User: The target is small ribosomal subunit protein uS17 from Pelobacter propionicus.

Target sequence: MSERGHRRTQNGVVVSDKMDKTVVVKVDRLIKHPVYNKYIKRSAKYKVHDENNVCKIGDRVQIIECRPLSKDKRWNLKQISN

Starting antibody Fv, numbered sequentially along each chain: VH: QVQLQESGPGLVKPSETLSLTCTVSGGSITDRNFGWGWIRQPPGKGLEWIGSIFYNGRTKYNPSLKSRVTISVDTSKNQFSLKMNSMTAADTAVYYCARETVYGFEDDPEPRGDGFDYWGQGTLVTVSS VL: QSALTQPPSVSGAPGQRVAISCTGSSANIDDGNPVHWYQQLPRTAPKLLIYGENIRPSGVPDRFSGSQSGTSASLVITGLQPEDEADYFCQSTDFETYASVFGTGTKVTVL

Computed backbone of the complex, before any changes:
């Protein structure tokens, strides 16, 4: 990991904190529709590692790409940006 | 303009396998902006998504049908197909193929379906003795 | 088993306004995960009527509109016409399974 270039980061909002050391973060993006040629908002949800269980629903957070920690979890909490 | 046409048998015996093909014209089945789905509708009832196949060969299936459904693509013929095993009378329905738009995020290779903009005319499949 | 709930039927006189609800959960209807609407005329294939919460494909009259709030969506038909008598379905994509989920369907009757 130390030999890699820049890791991607994303900003989102915590929408679930029910799992141990894992939160769900919703990330919004604008995409251009290939047929209608309009920018539309679409969202994705990511499972994010929260080692110390510090996130709460509604927190604005920055997340950083990592090697998969589990089947669906390849993001770490970088900071809470509220 | 993109057109989709279902083909296959209209009658299937109980316990046998349904095999349907959808031929796509006016567009390429390998276009990364689109996915290709199967939807069915029992007579007088609502729409049920069966599954979709995307430009990268990944498939998604309705969890209630997943154990007996396979969707595949033949890029040389610009076609995609549905196989459904162990057919019963409850599987009698009009079967539609449809194109859906796809969005994805650069950091997430999983394609997501986002509405079905072109549909075939449908083909009635009856499961009967 | 549909995850999106619609009323089984609605009716209105010509020229009136009707609305069709589509109710889901945060798993399938959310800001940034929109609902699409389909019109199905008798003995025909469904047709995309509203893409996302409010985009009309070419050829769809402006009396059709969509909106979405929370975990619910609505299709509104103003100036109801006899040719609007059809079945209407909502549809979205589940956040967890990526499965397409259709609504239970609504029959619109023009009185």
């Amino acid at each position: 990991m130390s030999e890699r270039g820049h890791r991607r980061t994303q900003n989102g909002v915590v929408v679930s904190d029910k799992m141990d050391k894992t939160v769900v973060v919703k990330v919004d993006r604008l995409i251009k529709h290939p047929v209608y040629n309009k920018y539309i908002k679409r969202s994705a949800k990511y499972k994010v590692h929260d080692e110390n269980n510090v996130c709460k629903i509604g927190d604005r957070v920055q997340i950083i790409e990592c090697r998969p920690l589990s089947k669906d979890k390849r993001w770490n909490l970088k900071q809470i940006s509220n | 303009q993109v057109q989709l046409q279902e083909s296959g048998p209209g009658l299937v015996k109980p316990s046998e396998t349904l095999s349907l093909t959808c031929t796509v014209s006016g567009g390429s089945i390998t276009d990364r902006n689109f996915g290709w789905g199967w939807i069915r509708q029992p007579p007088g009832k609502g729409l049920e998504w069966i599954g979709s196949i995307f430009y990268n060969g990944r498939t998604k299936y309705n969890p209630s049908l997943k154990s007996r459904v396979t969707i595949s693509v033949d890029t040389s013929k610009n076609q995609f197909s549905l196989k459904m095993n162990s057919m019963t009378a409850a599987d009698t329905a009009v079967y539609y193929c449809a194109r859906e738009t796809v969005y994805g995020f650069e950091d997430d290779p999983e394609p997501r379906g986002d509405g079905f903009d072109y549909w075939g005319q449908g083909t009635l499949v009856t499961v009967s003795s | 088993q549909s995850a999106l709930t619609q009323p089984p039927s609605v009716s209105g006189a010509p020229g009136q306004r009707v609305a069709i609800s589509c109710t889901g959960s945060s798993a399938n209807i959310d800001d940034g995960n929109p609902v699409h609407w389909y019109q199905q005329l008798p003995r025909t294939a469904p047709k995309l009527l509203i893409y996302g919460e409010n985009i009309r494909p070419s050829g769809v009259p402006d009396r059709f509109s969509g909106s979405q709030s929370g975990t619910s969506a609505s299709l509104v038909i103003t100036g109801l016409q006899p040719e609007d008598e059809a079945d209407y379905f909502c549809q979205s994509t589940d956040f967890e399974t990526y499965a397409s989920v259709f609504g239970t369907g609504t029959k619109v009757t023009v009185l």

Every structure and binding effect discussed here is a computational prediction, not a measurement.

What does VH F105L do in CDR-H3?

Advisor: It is predicted to be tolerated, ranking about level with the starting design, which remains the baseline. F105 lies against target R29, R42, S43 and A44, whereas the smaller leucine finds no lasting contact. The contacts don't explain why that loss costs so little.

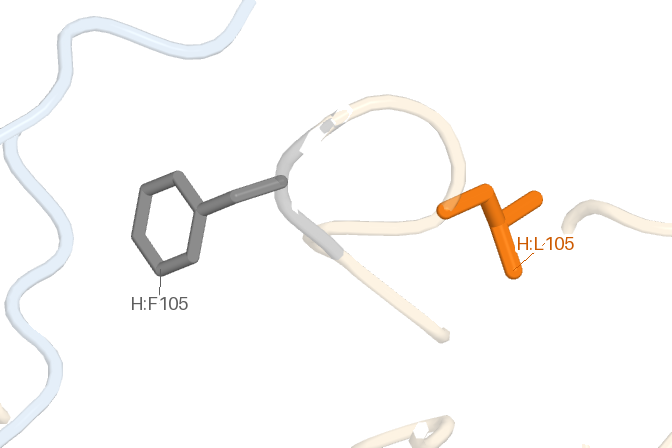
VH F105L, with no target residue near enough to draw; close-ups show old side chains in gray, new ones in orange and target residues in blue. The close-ups each come from a single predicted structure, whose polar contacts are dashed; the discussion ignores those that don't recur across predictions.

User: What about VH D117L with VL D30R/Y51F?

Advisor: This variant ranks far lower and is dropped. In CDR-L1, VL D30 forms a salt bridge with target K26, and arginine puts a positive charge beside that lysine instead. At framework position VL 51, phenylalanine still rests on target H33, Y36 and I40, but lacks the hydroxyl for tyrosine's hydrogen bonds to H33 and R42. VH 117 only grazes the target with either side chain. Both VL changes are plausible causes, though neither is tested alone.

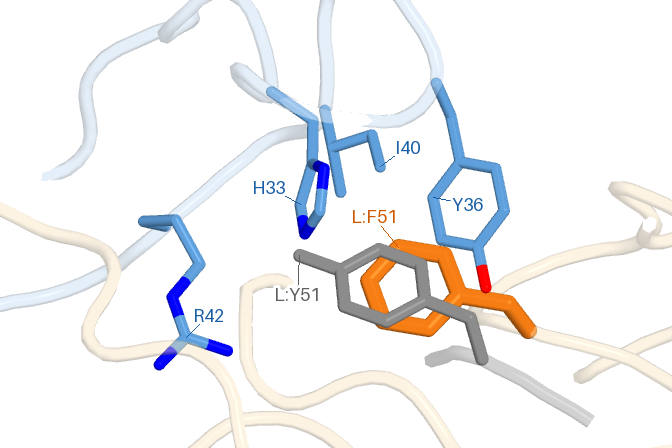
VL Y51F with target H33, Y36, I40 and R42.

User: And VH R112K, in CDR-H3?

Advisor: The ranking hardly moves, so the baseline stays. Arginine just brushes target A44, and lysine brushes S43 and A44. Keeping the charge at such a marginal contact probably disturbs little.

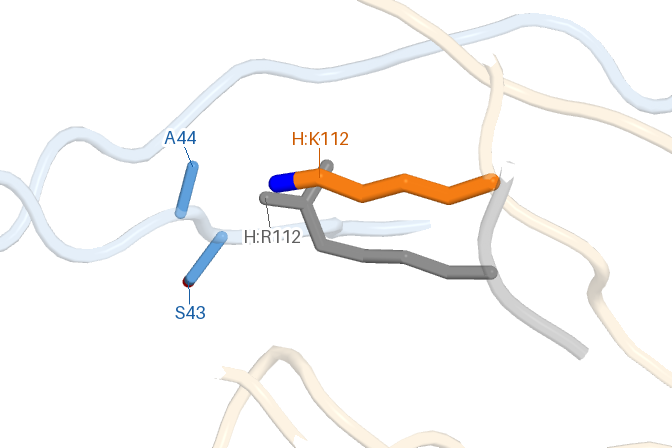
VH R112K with target S43 and A44.

User: How does VH D114Y fare in the same loop?

Advisor: It is predicted to be severely damaging and is set aside. D114 makes a salt bridge with target R42. With tyrosine, the complex cannot be modelled with confidence, so no new contacts can be described. Lost charge, added bulk or both could be responsible.

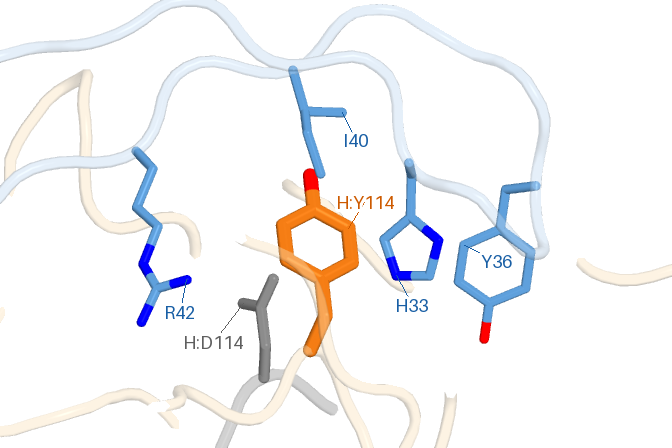
VH D114Y with target H33, Y36, I40 and R42.

User: What happens with VL E96F in CDR-L3?

Advisor: The modelled interface improves, and this variant becomes the baseline. Glutamate has no stable contact, while phenylalanine settles against V24, K45 and K47 on the target's strands. An aromatic ring can cover both a valine and the hydrocarbon stems of lysines, which likely explains the gain. Elsewhere, VH Y103 gains a hydrogen bond to the backbone of target S43, VH F105 reaches target V27, and VH D108 pairs with target R74.

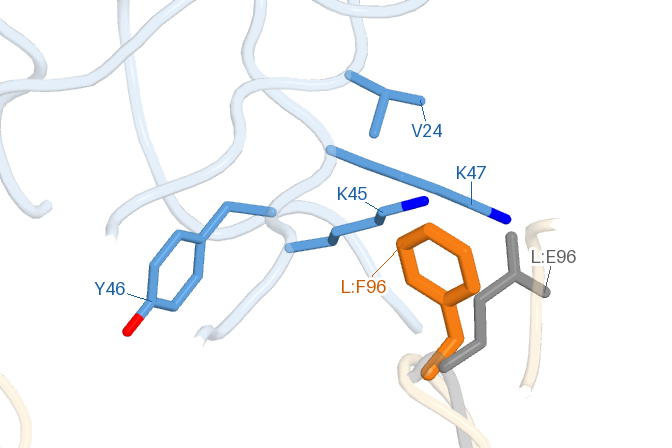
VL E96F with target V24, K45, Y46 and K47.

User: What does VH D108E do in CDR-H3?

Advisor: It is predicted to diminish binding, so D108 stays. Besides its salt bridge with target R74, aspartate lies against target Y46 and hydrogen-bonds to it. Glutamate touches target A44 instead, and VH D107 takes over at Y46. The contact of VH F105 with target V27 and the backbone hydrogen bond between VL S26 and target K45 also disappear. Since the charge is unchanged, the extra length seems to be the difficulty.

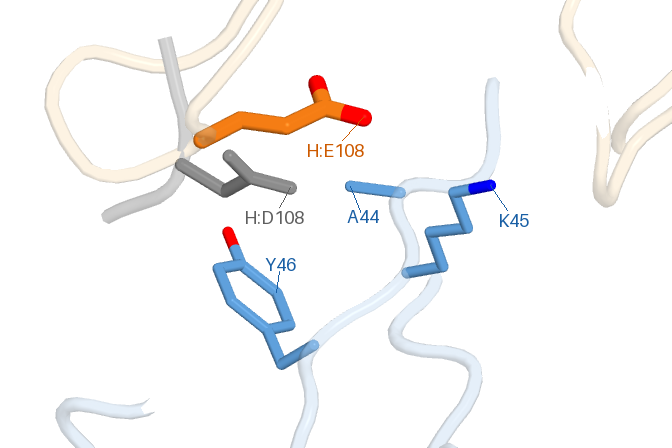
VH D108E with target A44, K45 and Y46.

User: And VL P57I in CDR-L2?

Advisor: This change is predicted to be tolerated, without enough difference to replace the baseline. Isoleucine packs against target Y36, which proline only skims, and VL D30 gains contact with target K45. However, VH Y103 loses its bond to target S43, VH F105 leaves target V27, and VL Y51 leaves target I40. The gains and losses may cancel.

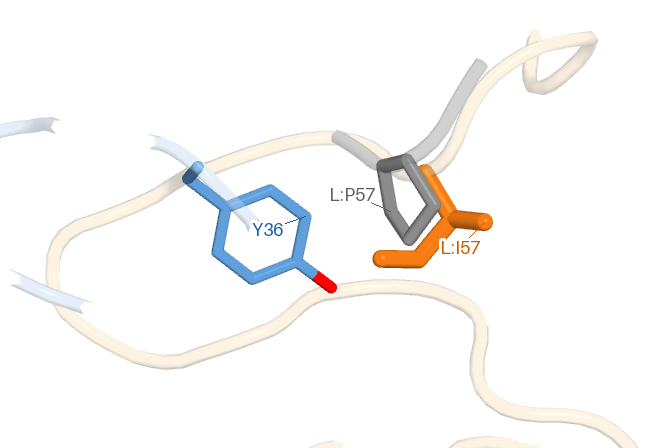
VL P57I with target Y36.

User: What about VH D108N/D117K with VL S26E?

Advisor: The modelled interface deteriorates sharply, and the changes are discarded. Asparagine at VH 108 gives up the salt bridge with target R74 and the hydrogen bond to Y46, keeping only a faint touch there. VH K117 grazes target Y36, and VL I55 loses its packing on that ring. In CDR-L1, VL E26 retains serine's backbone hydrogen bond to target K45. Making VH more positive against a basic target may hurt, but the individual effects can't be separated.

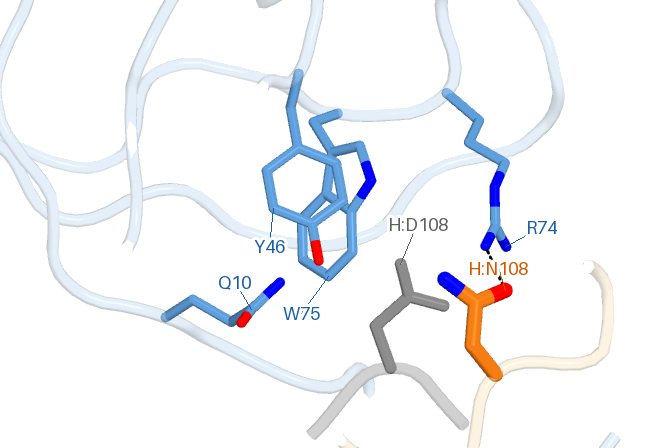
VH D108N with target Q10, Y46, R74 and W75.

User: How does VH D31N/K60Y/Y103F compare?

Advisor: It ranks higher, and all three changes enter the baseline. Positions 31 in CDR-H1 and 60 in CDR-H2 make no persistent target contact before or after. In CDR-H3, Y103 touches target I31 and R42 and hydrogen-bonds to the S43 backbone. F103 gives up that bond but nestles among target I31, H33, P34, I40 and R42, with a backbone hydrogen bond to R42.

VH D107 also gains a salt bridge with target R8, and VH R112 now bonds to the S43 backbone despite approaching the positive R42, while VH D108 leaves target Y46. Losing the hydroxyl may let the ring sit better in a largely nonpolar patch, although Y103F is not isolated from its companions.

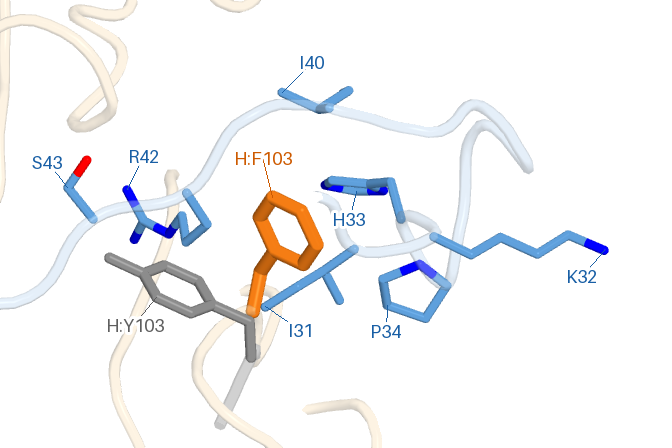
VH Y103F with target I31, K32, H33, P34, I40, R42 and S43.

User: What comes of VH F34L/F103S/F105H?

Advisor: Predicted binding diminishes greatly, so the baseline holds. In CDR-H1, leucine scarcely reaches target V35, where F34 packs. S103 keeps target H33 and a hydrogen bond to R42 but loses I31, P34 and I40. H105 retains only target R29 and A44 from the broad patch under F105. The pose shifts, and VL S26 and D30 let go of target K45. Shrinking several rings together probably removes too much nonpolar contact.

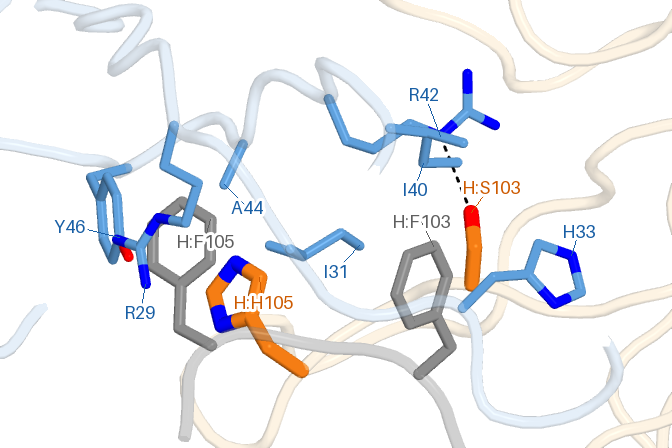
VH F105H/F103S with target R29, I31, H33, I40, R42, A44 and Y46.

User: And VH T101K with VL I55V/F96G?

Advisor: This variant ranks much lower and is not kept. In CDR-H3, T101 lightly touches target H33, P34 and V35, while lysine holds no contact. VL V55 in CDR-L2 still meets target Y36, as isoleucine does. Glycine at VL 96 abandons target V24, K45 and K47. The binder also shifts, pulling VH N33 and F34 off target P34 and V35, and bringing VH R58 and K66 near the like-charged target R74 and K71. Losing F96 is a reasonable suspect, given its earlier benefit, but the other changes may contribute.

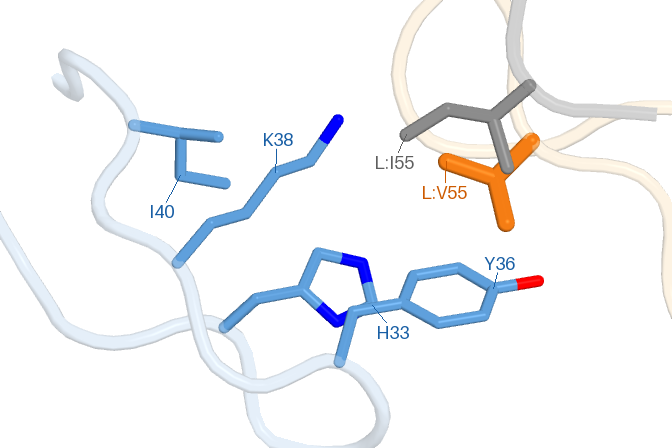
VL I55V with target H33, Y36, K38 and I40.

User: What does VH F105Y do?

Advisor: It is predicted to be damaging, and phenylalanine stays. F105 spans target V27, R29, I31, R42, S43 and A44, whereas tyrosine lies against R8 and R29. VH F103 also loses target H33, P34 and I40, although VH E110 gains a salt bridge with target R74. The hydroxyl may be hard to accommodate in the original site, rearranging CDR-H3.

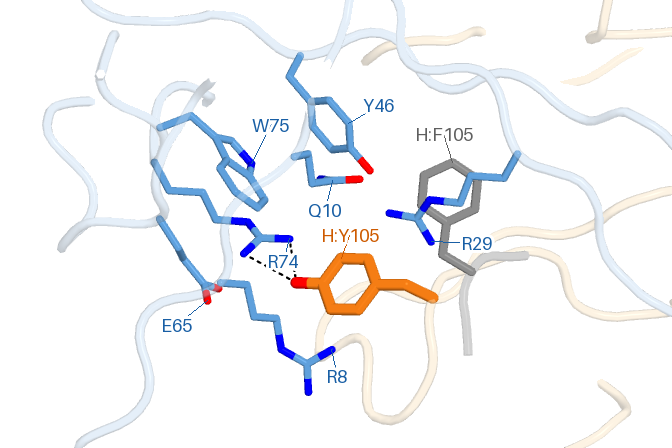
VH F105Y with target R8, Q10, R29, Y46, E65, R74 and W75.

User: What about VL F95N in CDR-L3?

Advisor: The modelled interface deteriorates, so the change is left out. F95 lies along target S43, A44 and K45, and asparagine reaches only K45. Here too, VH F103 comes away from target H33, P34 and I40. A small polar side chain probably cannot cover this strand as the ring does.

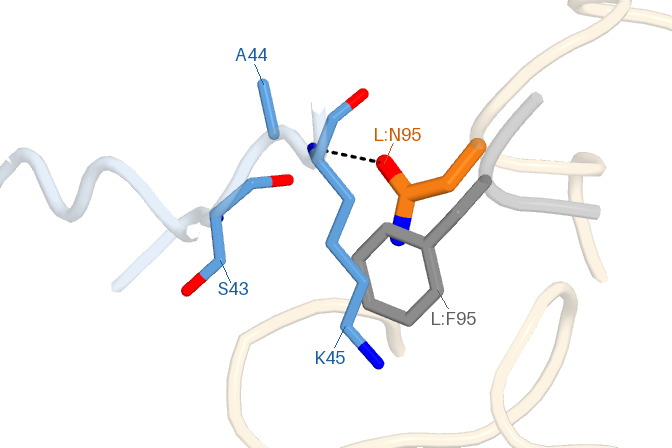
VL F95N with target S43, A44 and K45.

User: How does VL I55F fare?

Advisor: It ranks lower, leaving the baseline as it is. Isoleucine rests on target Y36, but phenylalanine moves to I40. VH F103 loses that same I40, along with H33 and P34, even as VH D108 regains target Y46. The larger side chain may crowd the site that F103 occupies.

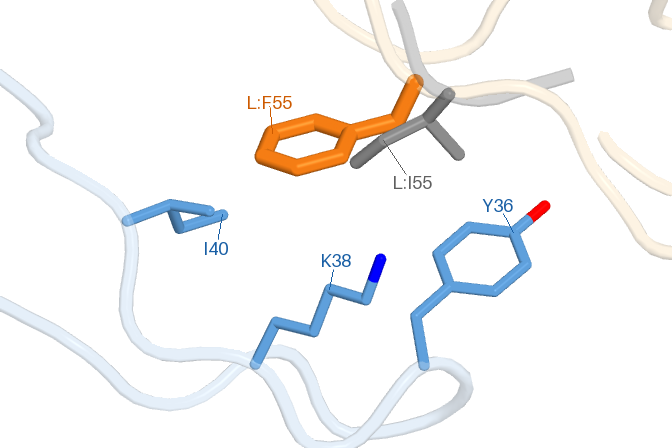
VL I55F with target Y36, K38 and I40.

User: And VH E100I in CDR-H3?

Advisor: It is predicted to be advantageous and is carried forward. Neither glutamate nor isoleucine has a steady target contact, and VH D114 actually loses its salt bridge with target R42. The contacts don't account for the gain; an effect on the loop's shape is only a possibility.

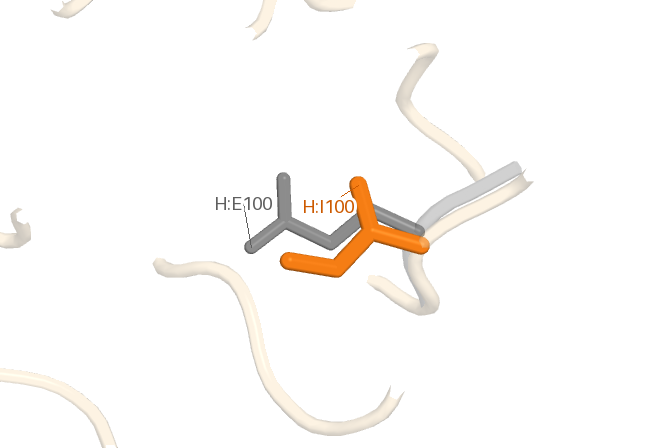
VH E100I, with no target residue near enough to draw.

User: Which design is best overall?

Advisor: The one carrying VH D31N/K60Y/E100I/Y103F and VL E96F. It ranks far higher than the start, and its interface is predicted with confidence.

Final sequence: VH: QVQLQESGPGLVKPSETLSLTCTVSGGSITNRNFGWGWIRQPPGKGLEWIGSIFYNGRTYYNPSLKSRVTISVDTSKNQFSLKMNSMTAADTAVYYCARITVFGFEDDPEPRGDGFDYWGQGTLVTVSS VL: QSALTQPPSVSGAPGQRVAISCTGSSANIDDGNPVHWYQQLPRTAPKLLIYGENIRPSGVPDRFSGSQSGTSASLVITGLQPEDEADYFCQSTDFFTYASVFGTGTKVTVL

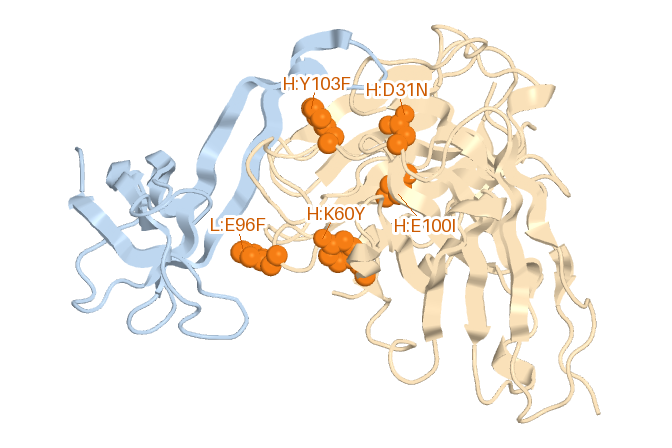
The final complex, with the target in pale blue, the binder in pale orange and side chains that differ from the start as orange spheres.

User: What does this target want from a binder?

Advisor: The predictions favor nonpolar rings laid across its strands and the adjoining loop. VH F103 covers the patch around target I31, H33, P34 and I40, and VH F105 the one around V27, R29 and A44, though leucine is tolerated at 105 in the starting design. VL F95 and F96 cover target S43 to K45, V24 and K47. Around the loop, VH F34 meets target V35, and VL Y51 and I55 meet Y36.

Acidic side chains complement the surrounding positive charges: VH D107 at target R8 and R29, VL D30 at K26 and K45, and VL D31 at K41. Aspartate is also preferred to glutamate at VH 108 and to tyrosine at VH 114, which ends up hydrogen-bonded to target H33.

The predictions argue against tyrosine at VH 105, a bulky ring at VL 55 and a small polar residue at VL 95. With less certainty, because those changes come in groups, they also discourage shrinking several aromatic residues at once or replacing acids with positive side chains near this basic surface.